# A helical minibinder against an Aha1-like domain from Gimesia

A phenylalanine in a loop near the target's C-terminus marked one end of the binding site, which also took in a helical face and an acidic loop. The target was the Activator of Hsp90 ATPase homologue 1/2-like C-terminal domain-containing protein from Gimesia, and the binder was a 93-residue miniprotein. All structures, and the effects of all sequence changes, were predicted by computer rather than measured.

Target sequence: MNSKPFTCETNLQASPEKVFQALTKDVSQWWTTHADDASSVGTEATFRFGETYNTMCVKKLTPQQTVIWECIVQNHVNDDLSVNDEWVGTTLHWNIEPTNNGCKLSFVHEGLVPELECYEICDAGWSHFILTSLKKYVETGTGEPFTP

Starting binder sequence: QRFDFDDDDFEEYVLELISGLDGKQARFVYNIYQQWNRRYRRRFRRLSRRGRSSSRRRRRRRRRRRRRRLRRRRRRANRAFFAFLRWIMGNLQ

Predicted starting complex, target first:
């Protein structure tokens, strides 16, 4: 029996190009201000939230369509967790589909399943950063990234 | 005080959580809450309206089950969001 990974999707009033840029060059505008550029396949980009960080290897970039990351290092600082690296080996799949009024962004965090200690926190975090922060950034030019 | 994550007092718990932050950090965390609250209220309002059924006796039983499911979903969502805010705060310092 397969546990279902975290997924979400949202319609965006923004071009596929703008959304692709948000997921590669502009991660610092919506997720955390301490974000490396993730615009080349094979890049190991680190995203920091104070002492918490995730390092992603960029596995696939198909312009205006697909972005795939693999988490290769994580230090998840949280007093409520006994395991701090649950994202290592998981993959993050972003898919962009054009629509009449912009595009639809679909996100799957393969390996982020309800059995993980961090699941509920990450569910809430992804929901904020994708459905609110990223959406606001691509639609208005200003996001709500984590800012230490 | 026991925190049951019902909607009635949730904003007060968020305000207490951020009370020790400086003004800039408090505004950042409270803004996250406000945006989540706006989306959350819109989502649960829509779900509440879907639950009507056709027969009177079956409608009462389905409404009770739906209300219990909806309350559990709201409490779970509030708990998860509160944990996320605590994580944000712990990493701001």
């Amino acid at each position: 029996m397969n546990s279902k990974p975290f997924t979400c999707e949202t319609n965006l009033q923004a071009s596929p190009e703008k959304v692709f840029q948000a997921l590669t060059k502009d991660v610092s505008q919506w997720w955390t201000t301490h974000a490396d550029d993730a615009s080349s396949v094979g890049t190991e980009a680190t995203f920091r939230f104070g002492e918490t960080y995730n390092t992603m290897c960029v596995k696939k970039l198909t312009p205006q369509q697909t972005v795939i990351w693999e988490c290769i290092v994580q230090n998840h600082v949280n007093d409520d967790l006994s395991v701090n690296d649950e994202w290592v080996g998981t993959t993050l799949h972003w898919n962009i589909e054009p629509t009449n009024n912009g595009c639809k962004l679909s996100f799957v965090h393969e390996g982020l399943v309800p059995e993980l200690e961090c699941y509920e926190i990450c569910d809430a975090g992804w929901s904020h950063f994708i459905l609110t922060s990223l959406k606001k950034y691509v639609e208005t030019g200003t996001g709500e990234p984590f800012t230490p | 005080q026991r925190f049951d994550f019902d909607d009635d007092d949730f904003e007060e718990y968020v305000l207490e959580l951020i009370s020790g932050l400086d003004g800039k950090q408090a505004r950042f965390v409270y803004n996250i809450y406000q945006q989540w609250n706006r989306r959350y209220r819109r989502r649960f309002r829509r779900l509440s309206r879907r639950g009507r059924s056709s027969s009177r006796r079956r409608r009462r039983r389905r409404r009770r089950r739906r209300r219990r499911r909806l309350r559990r979903r709201r409490r779970r969502a509030n708990r998860a969001f509160f944990a996320f805010l605590r994580w944000i705060m712990g990493n701001l310092q």

In the starting model, binder helix 3 supplied most of the interface. Its Phe84 lay against target Ala124, Gly125, His128 and Phe129, and its Trp87 against target Phe49, Thr52, His76, Asn78 and Ile121. Binder Ile88, Asn91 and Leu92 gathered around the loop phenylalanine, target Phe146. Binder helix 2 reached target His128, Leu131, Thr132 and Glu144. Each trial made substitutions in the current lead, initially the starting design, and was compared with it.

## The Phe146 loop and its surroundings

With Arg79Met + Leu92Val, the binder was expected to bind far less tightly. Binder Arg79 had made no lasting contact, whereas Leu92 had rested on target Phe146. The variant could not be placed reliably on the target. A shorter, β-branched valine may reach the ring poorly and suits a helix less well, but the lost charge at position 79 could also have mattered.

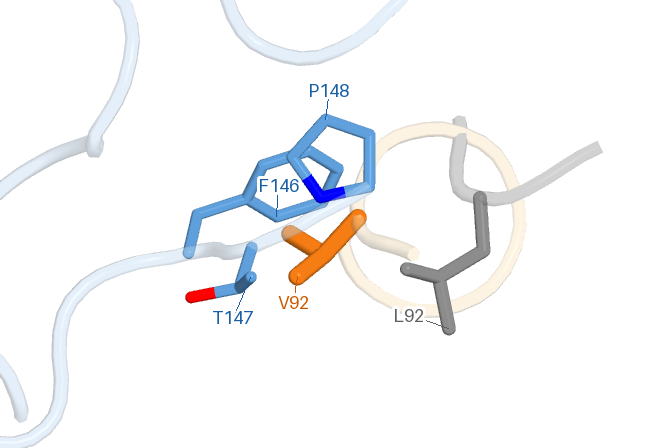
Leu92Val overlaid on the earlier pose near target Phe146, Thr147 and Pro148, with the old side chain in gray, the new one in orange and target residues in blue. Dashes in these pictures mark polar contacts in a single prediction; the text counts only contacts that most of the models share.

Ile32Met + Leu92Gln seemed to diminish predicted affinity sharply, leaving no dependable model of the complex. Binder Ile32 had leaned on target His128, and Leu92 on target Phe146. A flexible methionine and a polar glutamine may both have been poorer partners for these rings.

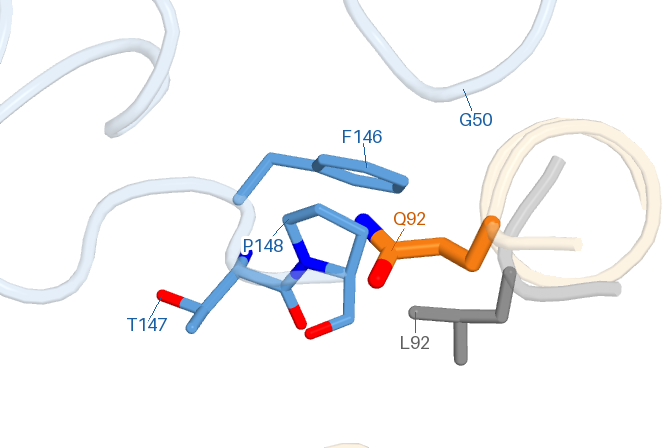
Leu92Gln superimposed on the earlier pose, with target Gly50, Phe146, Thr147 and Pro148.

The computed outcome of Phe81Ser + Ile88Leu for engagement of the target was a loss. Binder position 81 only grazed target Ala124 with either side chain, and Leu88 met target Phe146 as isoleucine had. Elsewhere, binder Phe28, Asn31 and Gln35 gained contacts with target Phe129, Glu144 and Thr132, respectively, while binder Arg39 left target Leu131. These shifts did not clearly explain the decline, although serine may have weakened the binder's own packing.

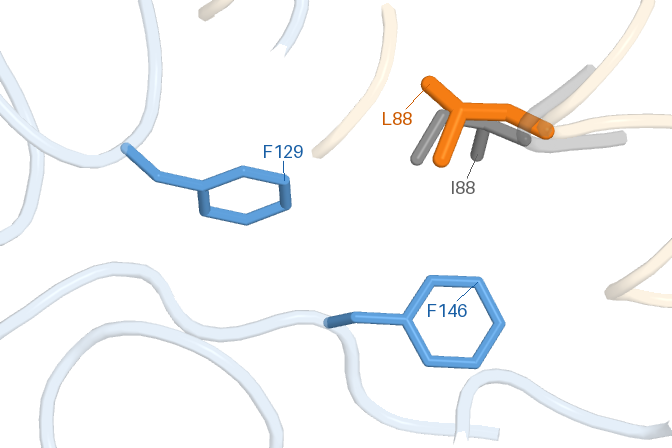
Ile88Leu beside target Phe129 and Phe146.

Asn91Val + Leu92Asn amounted to a severe downgrade in predicted binding, and the variant's position on the target was uncertain. Binder Asn91 had hydrogen-bonded to the backbone of target Thr52 and Val77 and to the Thr52 side chain. Valine has no side-chain group for such bonds, and asparagine at position 92 simultaneously removed a nonpolar partner of target Phe146.

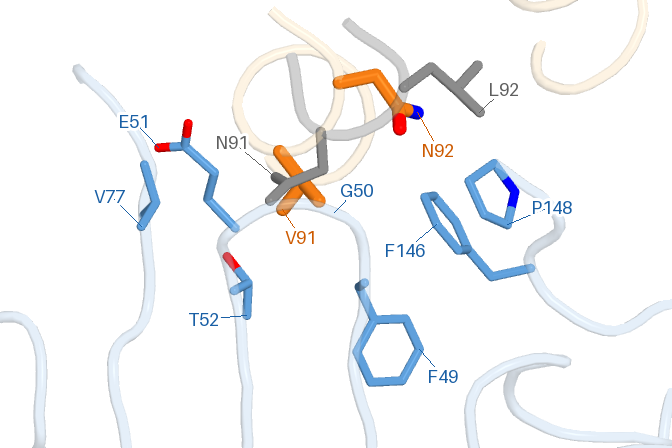
Asn91Val + Leu92Asn, with target residues including Phe49, Thr52, Val77 and Phe146.

The binder with Gln35His + Leu92Lys was a weaker predicted hit than the current lead. Binder His35 kept glutamine's contact with target Thr132. Lys92 still lay against target Phe146, plausibly through its aliphatic stem, and added hydrogen bonds to the backbone and side chain of target Thr147. The contacts did not account for the loss, and the extra hydrogen bonds brought the pair no net benefit.

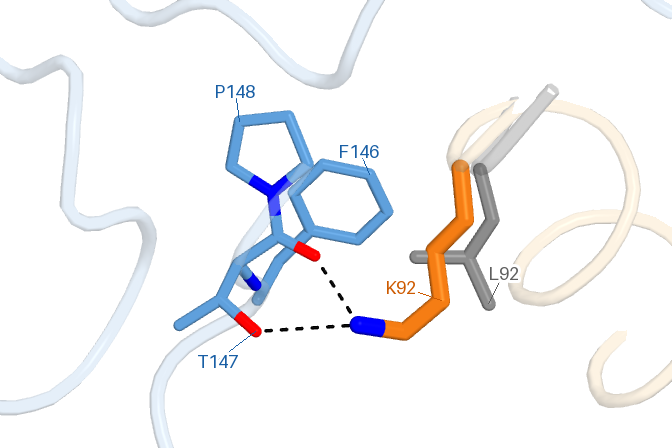
Leu92Lys near target Phe146, Thr147 and Pro148.

## The helical face and neighbouring loops

With Ala80Glu + Phe84Met, much weaker binding was expected, and no credible complex emerged. Binder Ala80 had sat against target Glu120, so glutamate probably brought like charges together. Methionine also replaced the flat Phe84 ring that had covered the small Ala124 and Gly125 of the target and reached its His128 and Phe129. Either change could have been responsible.

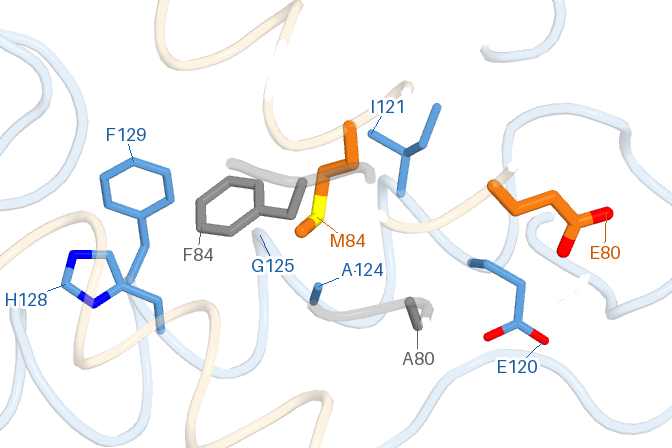
Ala80Glu + Phe84Met with target Glu120, Ile121, Ala124, Gly125, His128 and Phe129.

Arg39Asp + Asn91Phe appeared to reduce modelled affinity greatly, and the binding mode was left unresolved. Binder Arg39 had extended to target Leu131, a distance the short, acidic aspartate might not span. Phenylalanine at position 91 put a bulky ring where an amide had hydrogen-bonded to target Thr52 and Val77.

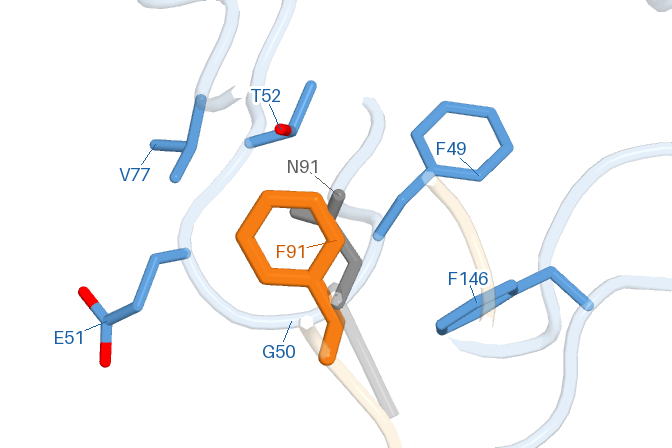
Asn91Phe placed on the earlier pose among target Phe49, Thr52, Val77 and Phe146.

For Ile32Glu + Leu92Gln, the predicted result was a large loss of engagement, again without a trustworthy placement. Glutamate put a charge where binder Ile32 had met target His128, not far from the acidic target Glu144. Because Leu92Gln had also accompanied Ile32Met, it could have caused both losses, and the tolerance of position 32 remained unknown.

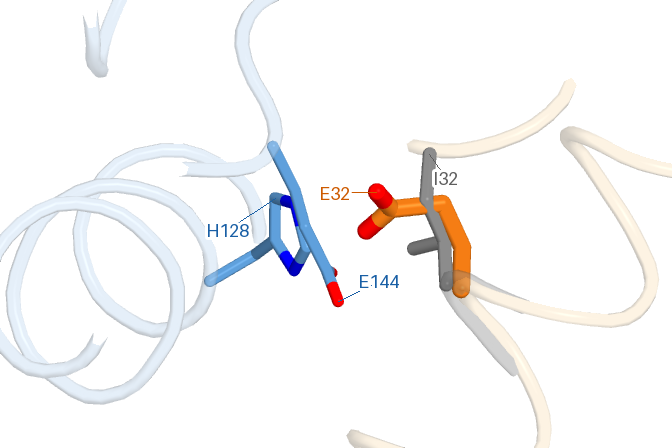
Ile32Glu overlaid on the earlier pose, with target His128 and Glu144.

Arg39Met + Phe84Tyr was a major step down in computed binding, and the variant had no well-defined position on the target. Tyrosine kept the ring of binder Phe84 but added a hydroxyl, for which the surface around target Gly125 and Phe129 may have had no room. Methionine could in principle have kept the contact of binder Arg39 with target Leu131, but lacked its charge. The two effects were not separated.

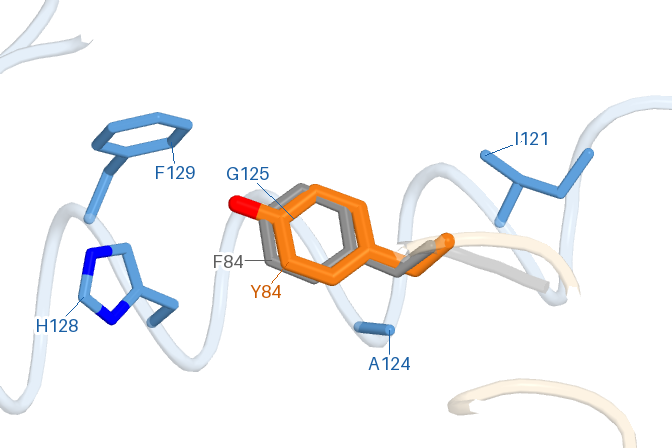
Phe84Tyr with target Ile121, Ala124, Gly125, His128 and Phe129.

## The acidic edge and the polar site at Thr52

The Arg2Lys + Ala83Leu binder was a stronger predicted hit and became the current lead. Binder position 2, in a loop, had no persistent target contact before or after. Ala83 had touched only target Ile121, whereas Leu83 also reached target Asp80 and Glu120, and binder Trp87 gained a hydrogen bond to target Thr52. Better filling of the space beside Ile121 was the likelier explanation, although Ala83Leu was not tested alone.

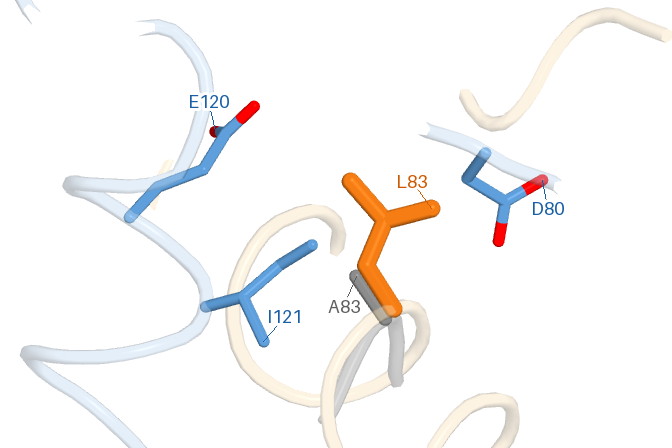
Ala83Leu with target Asp80, Glu120 and Ile121.

With Gln35Asp + Asn91Gln, the binder was expected to bind about as tightly, and the pair was not retained. Binder Asp35 stayed against target Thr132 and added hydrogen bonds to it and to target His128, while binder Phe84 lost contact with His128. Gln91 reproduced the asparagine's hydrogen bonds to target Thr52 and Val77 and its packing against target Phe49 and Phe146. This suggested that the site could accept an amide of either length.

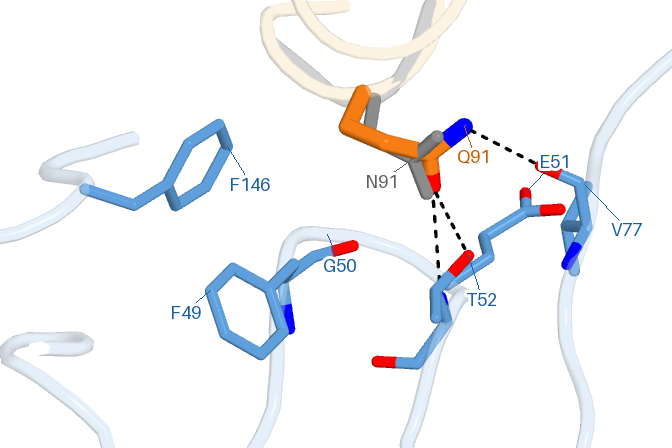
Asn91Gln among target Phe49, Thr52, Val77 and Phe146.

Arg39Ile + Asn91Asp seemed to cut predicted affinity substantially. In the current lead, binder Arg39 touched target Ser127 and Leu131 and hydrogen-bonded to target Thr132; isoleucine kept only the Leu131 contact. Asp91 lay against target Phe49, Gly50 and Phe146 but lost the hydrogen bonds to Thr52 and Val77. Aspartate resembles asparagine in shape yet cannot donate to a backbone carbonyl, which may explain that difference. Binder Asn31 also lost its bond to target Glu144, and Leu92 its contact with Phe146.

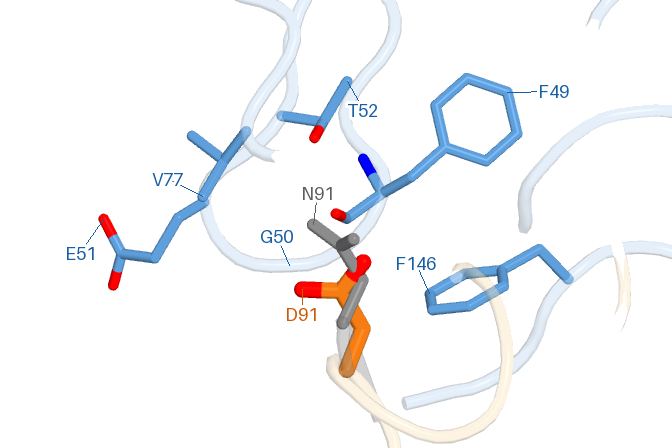
Asn91Asp with target Phe49, Gly50, Thr52, Val77 and Phe146.

The modelled effect of Arg79Gln + Ala80Glu on engagement was a steep loss, with no reliable bound arrangement. In the current lead, binder Arg79 formed a salt bridge with target Glu120, and Ala80 lay against the same residue. The pair removed a positive charge and added a negative one beside this carboxylate, making repulsion a plausible cause.

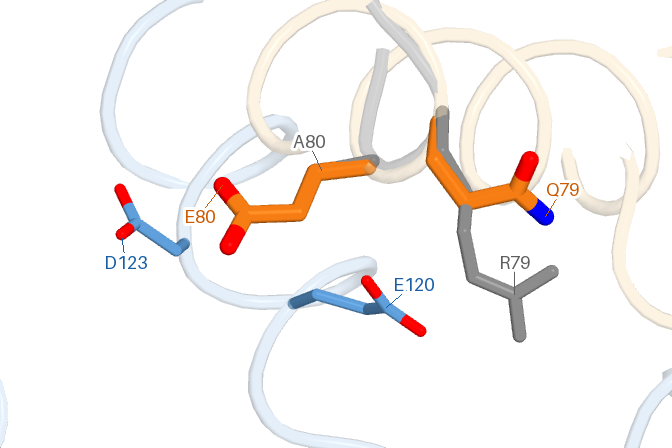
Arg79Gln + Ala80Glu superimposed on the earlier pose, with target Glu120 and Asp123.

Gln35Met + Leu83Tyr was a downgrade in expected binding. Binder Met35 kept target Thr132 and extended to target Lys136 and Glu144. Tyr83 retained target Asp80 and Ile121 but no longer touched Glu120. The rigid ring may have fitted less well than leucine, or position 35 may have preferred a polar group; the contacts did not settle which.

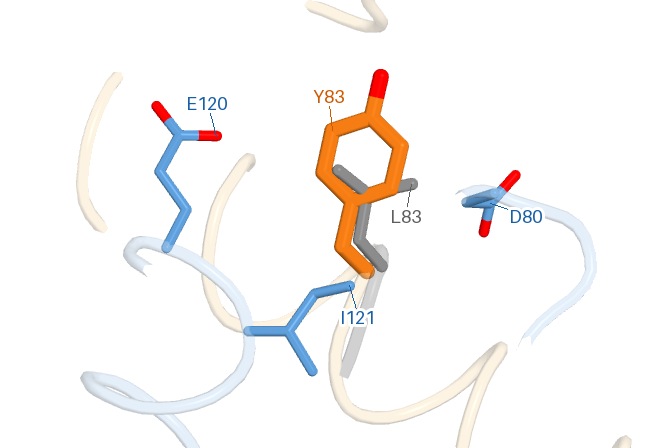
Leu83Tyr beside target Asp80, Glu120 and Ile121.

The binder carrying Ala80Gly + Gly90Lys was a stronger predicted hit and replaced the current lead. Binder Gly90 had made no consistent contact, whereas Lys90 lay along target Val77 and formed a salt bridge with target Asp79. Gly80 gave up alanine's packing on target Glu120 and only brushed that residue, Ile121 and Ala124, while binder Phe81 settled against Ala124. The new charge pair and a closer approach of the helix could each have contributed.

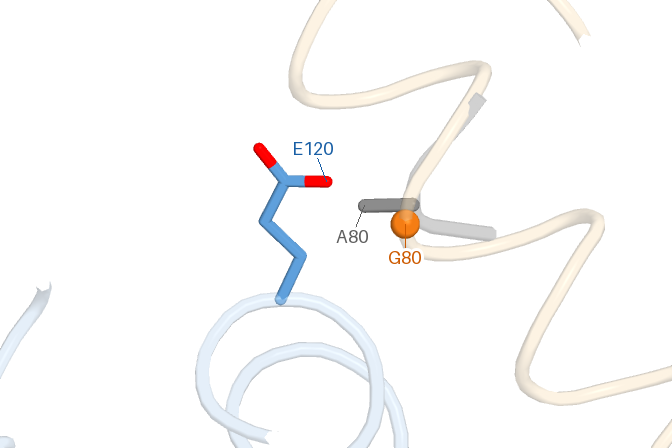
Ala80Gly next to target Glu120.

## The interface as a whole

The best design combined Arg2Lys + Ala80Gly + Ala83Leu + Gly90Lys. It was predicted to bind far better than the starting design, and its interface was modelled with confidence.

Final binder sequence: QKFDFDDDDFEEYVLELISGLDGKQARFVYNIYQQWNRRYRRRFRRLSRRGRSSSRRRRRRRRRRRRRRLRRRRRRANRGFFLFLRWIMKNLQ

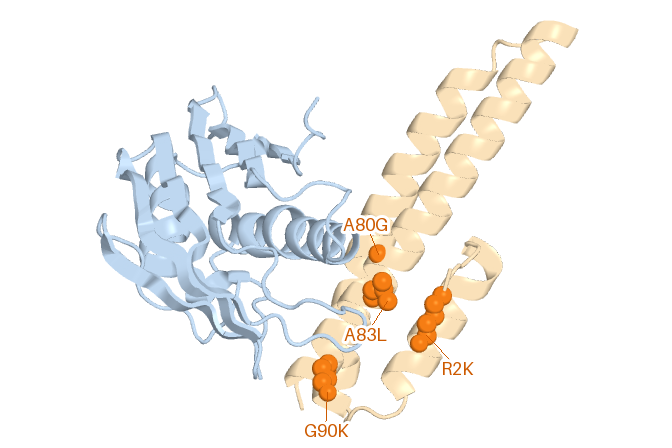
The final complex, with the target in pale blue, the binder in pale orange and side chains that differ from the start as orange spheres.

Because substitutions came in pairs, preferences at single positions remained inferences. The predictions favored an aromatic core on binder helix 3, with Phe84 over target Ala124, Gly125, His128 and Phe129, and Trp87, which was never varied, beside target Phe49, Thr52, His76 and Asn78. They favored an amide at binder position 91 for target Thr52 and Val77, binder Ile88 and Leu92 against target Phe146, and leucine rather than alanine or tyrosine at binder position 83 beside target Ile121.

Along the acidic edge, the favored arrangement paired binder Arg79, Arg86 and Lys90 with target Glu120, Asp80 and Asp79, respectively, and kept binder position 80 small. On helix 2, it retained Asn31 for target Glu144, Ile32 for target His128, a polar Gln35 for target Thr132 and the long Arg39 for target Leu131 and Thr132. The predictions argued against glutamate at binder position 80, a non-amide side chain at position 91, and replacement of binder Arg39, Phe84 or Leu92.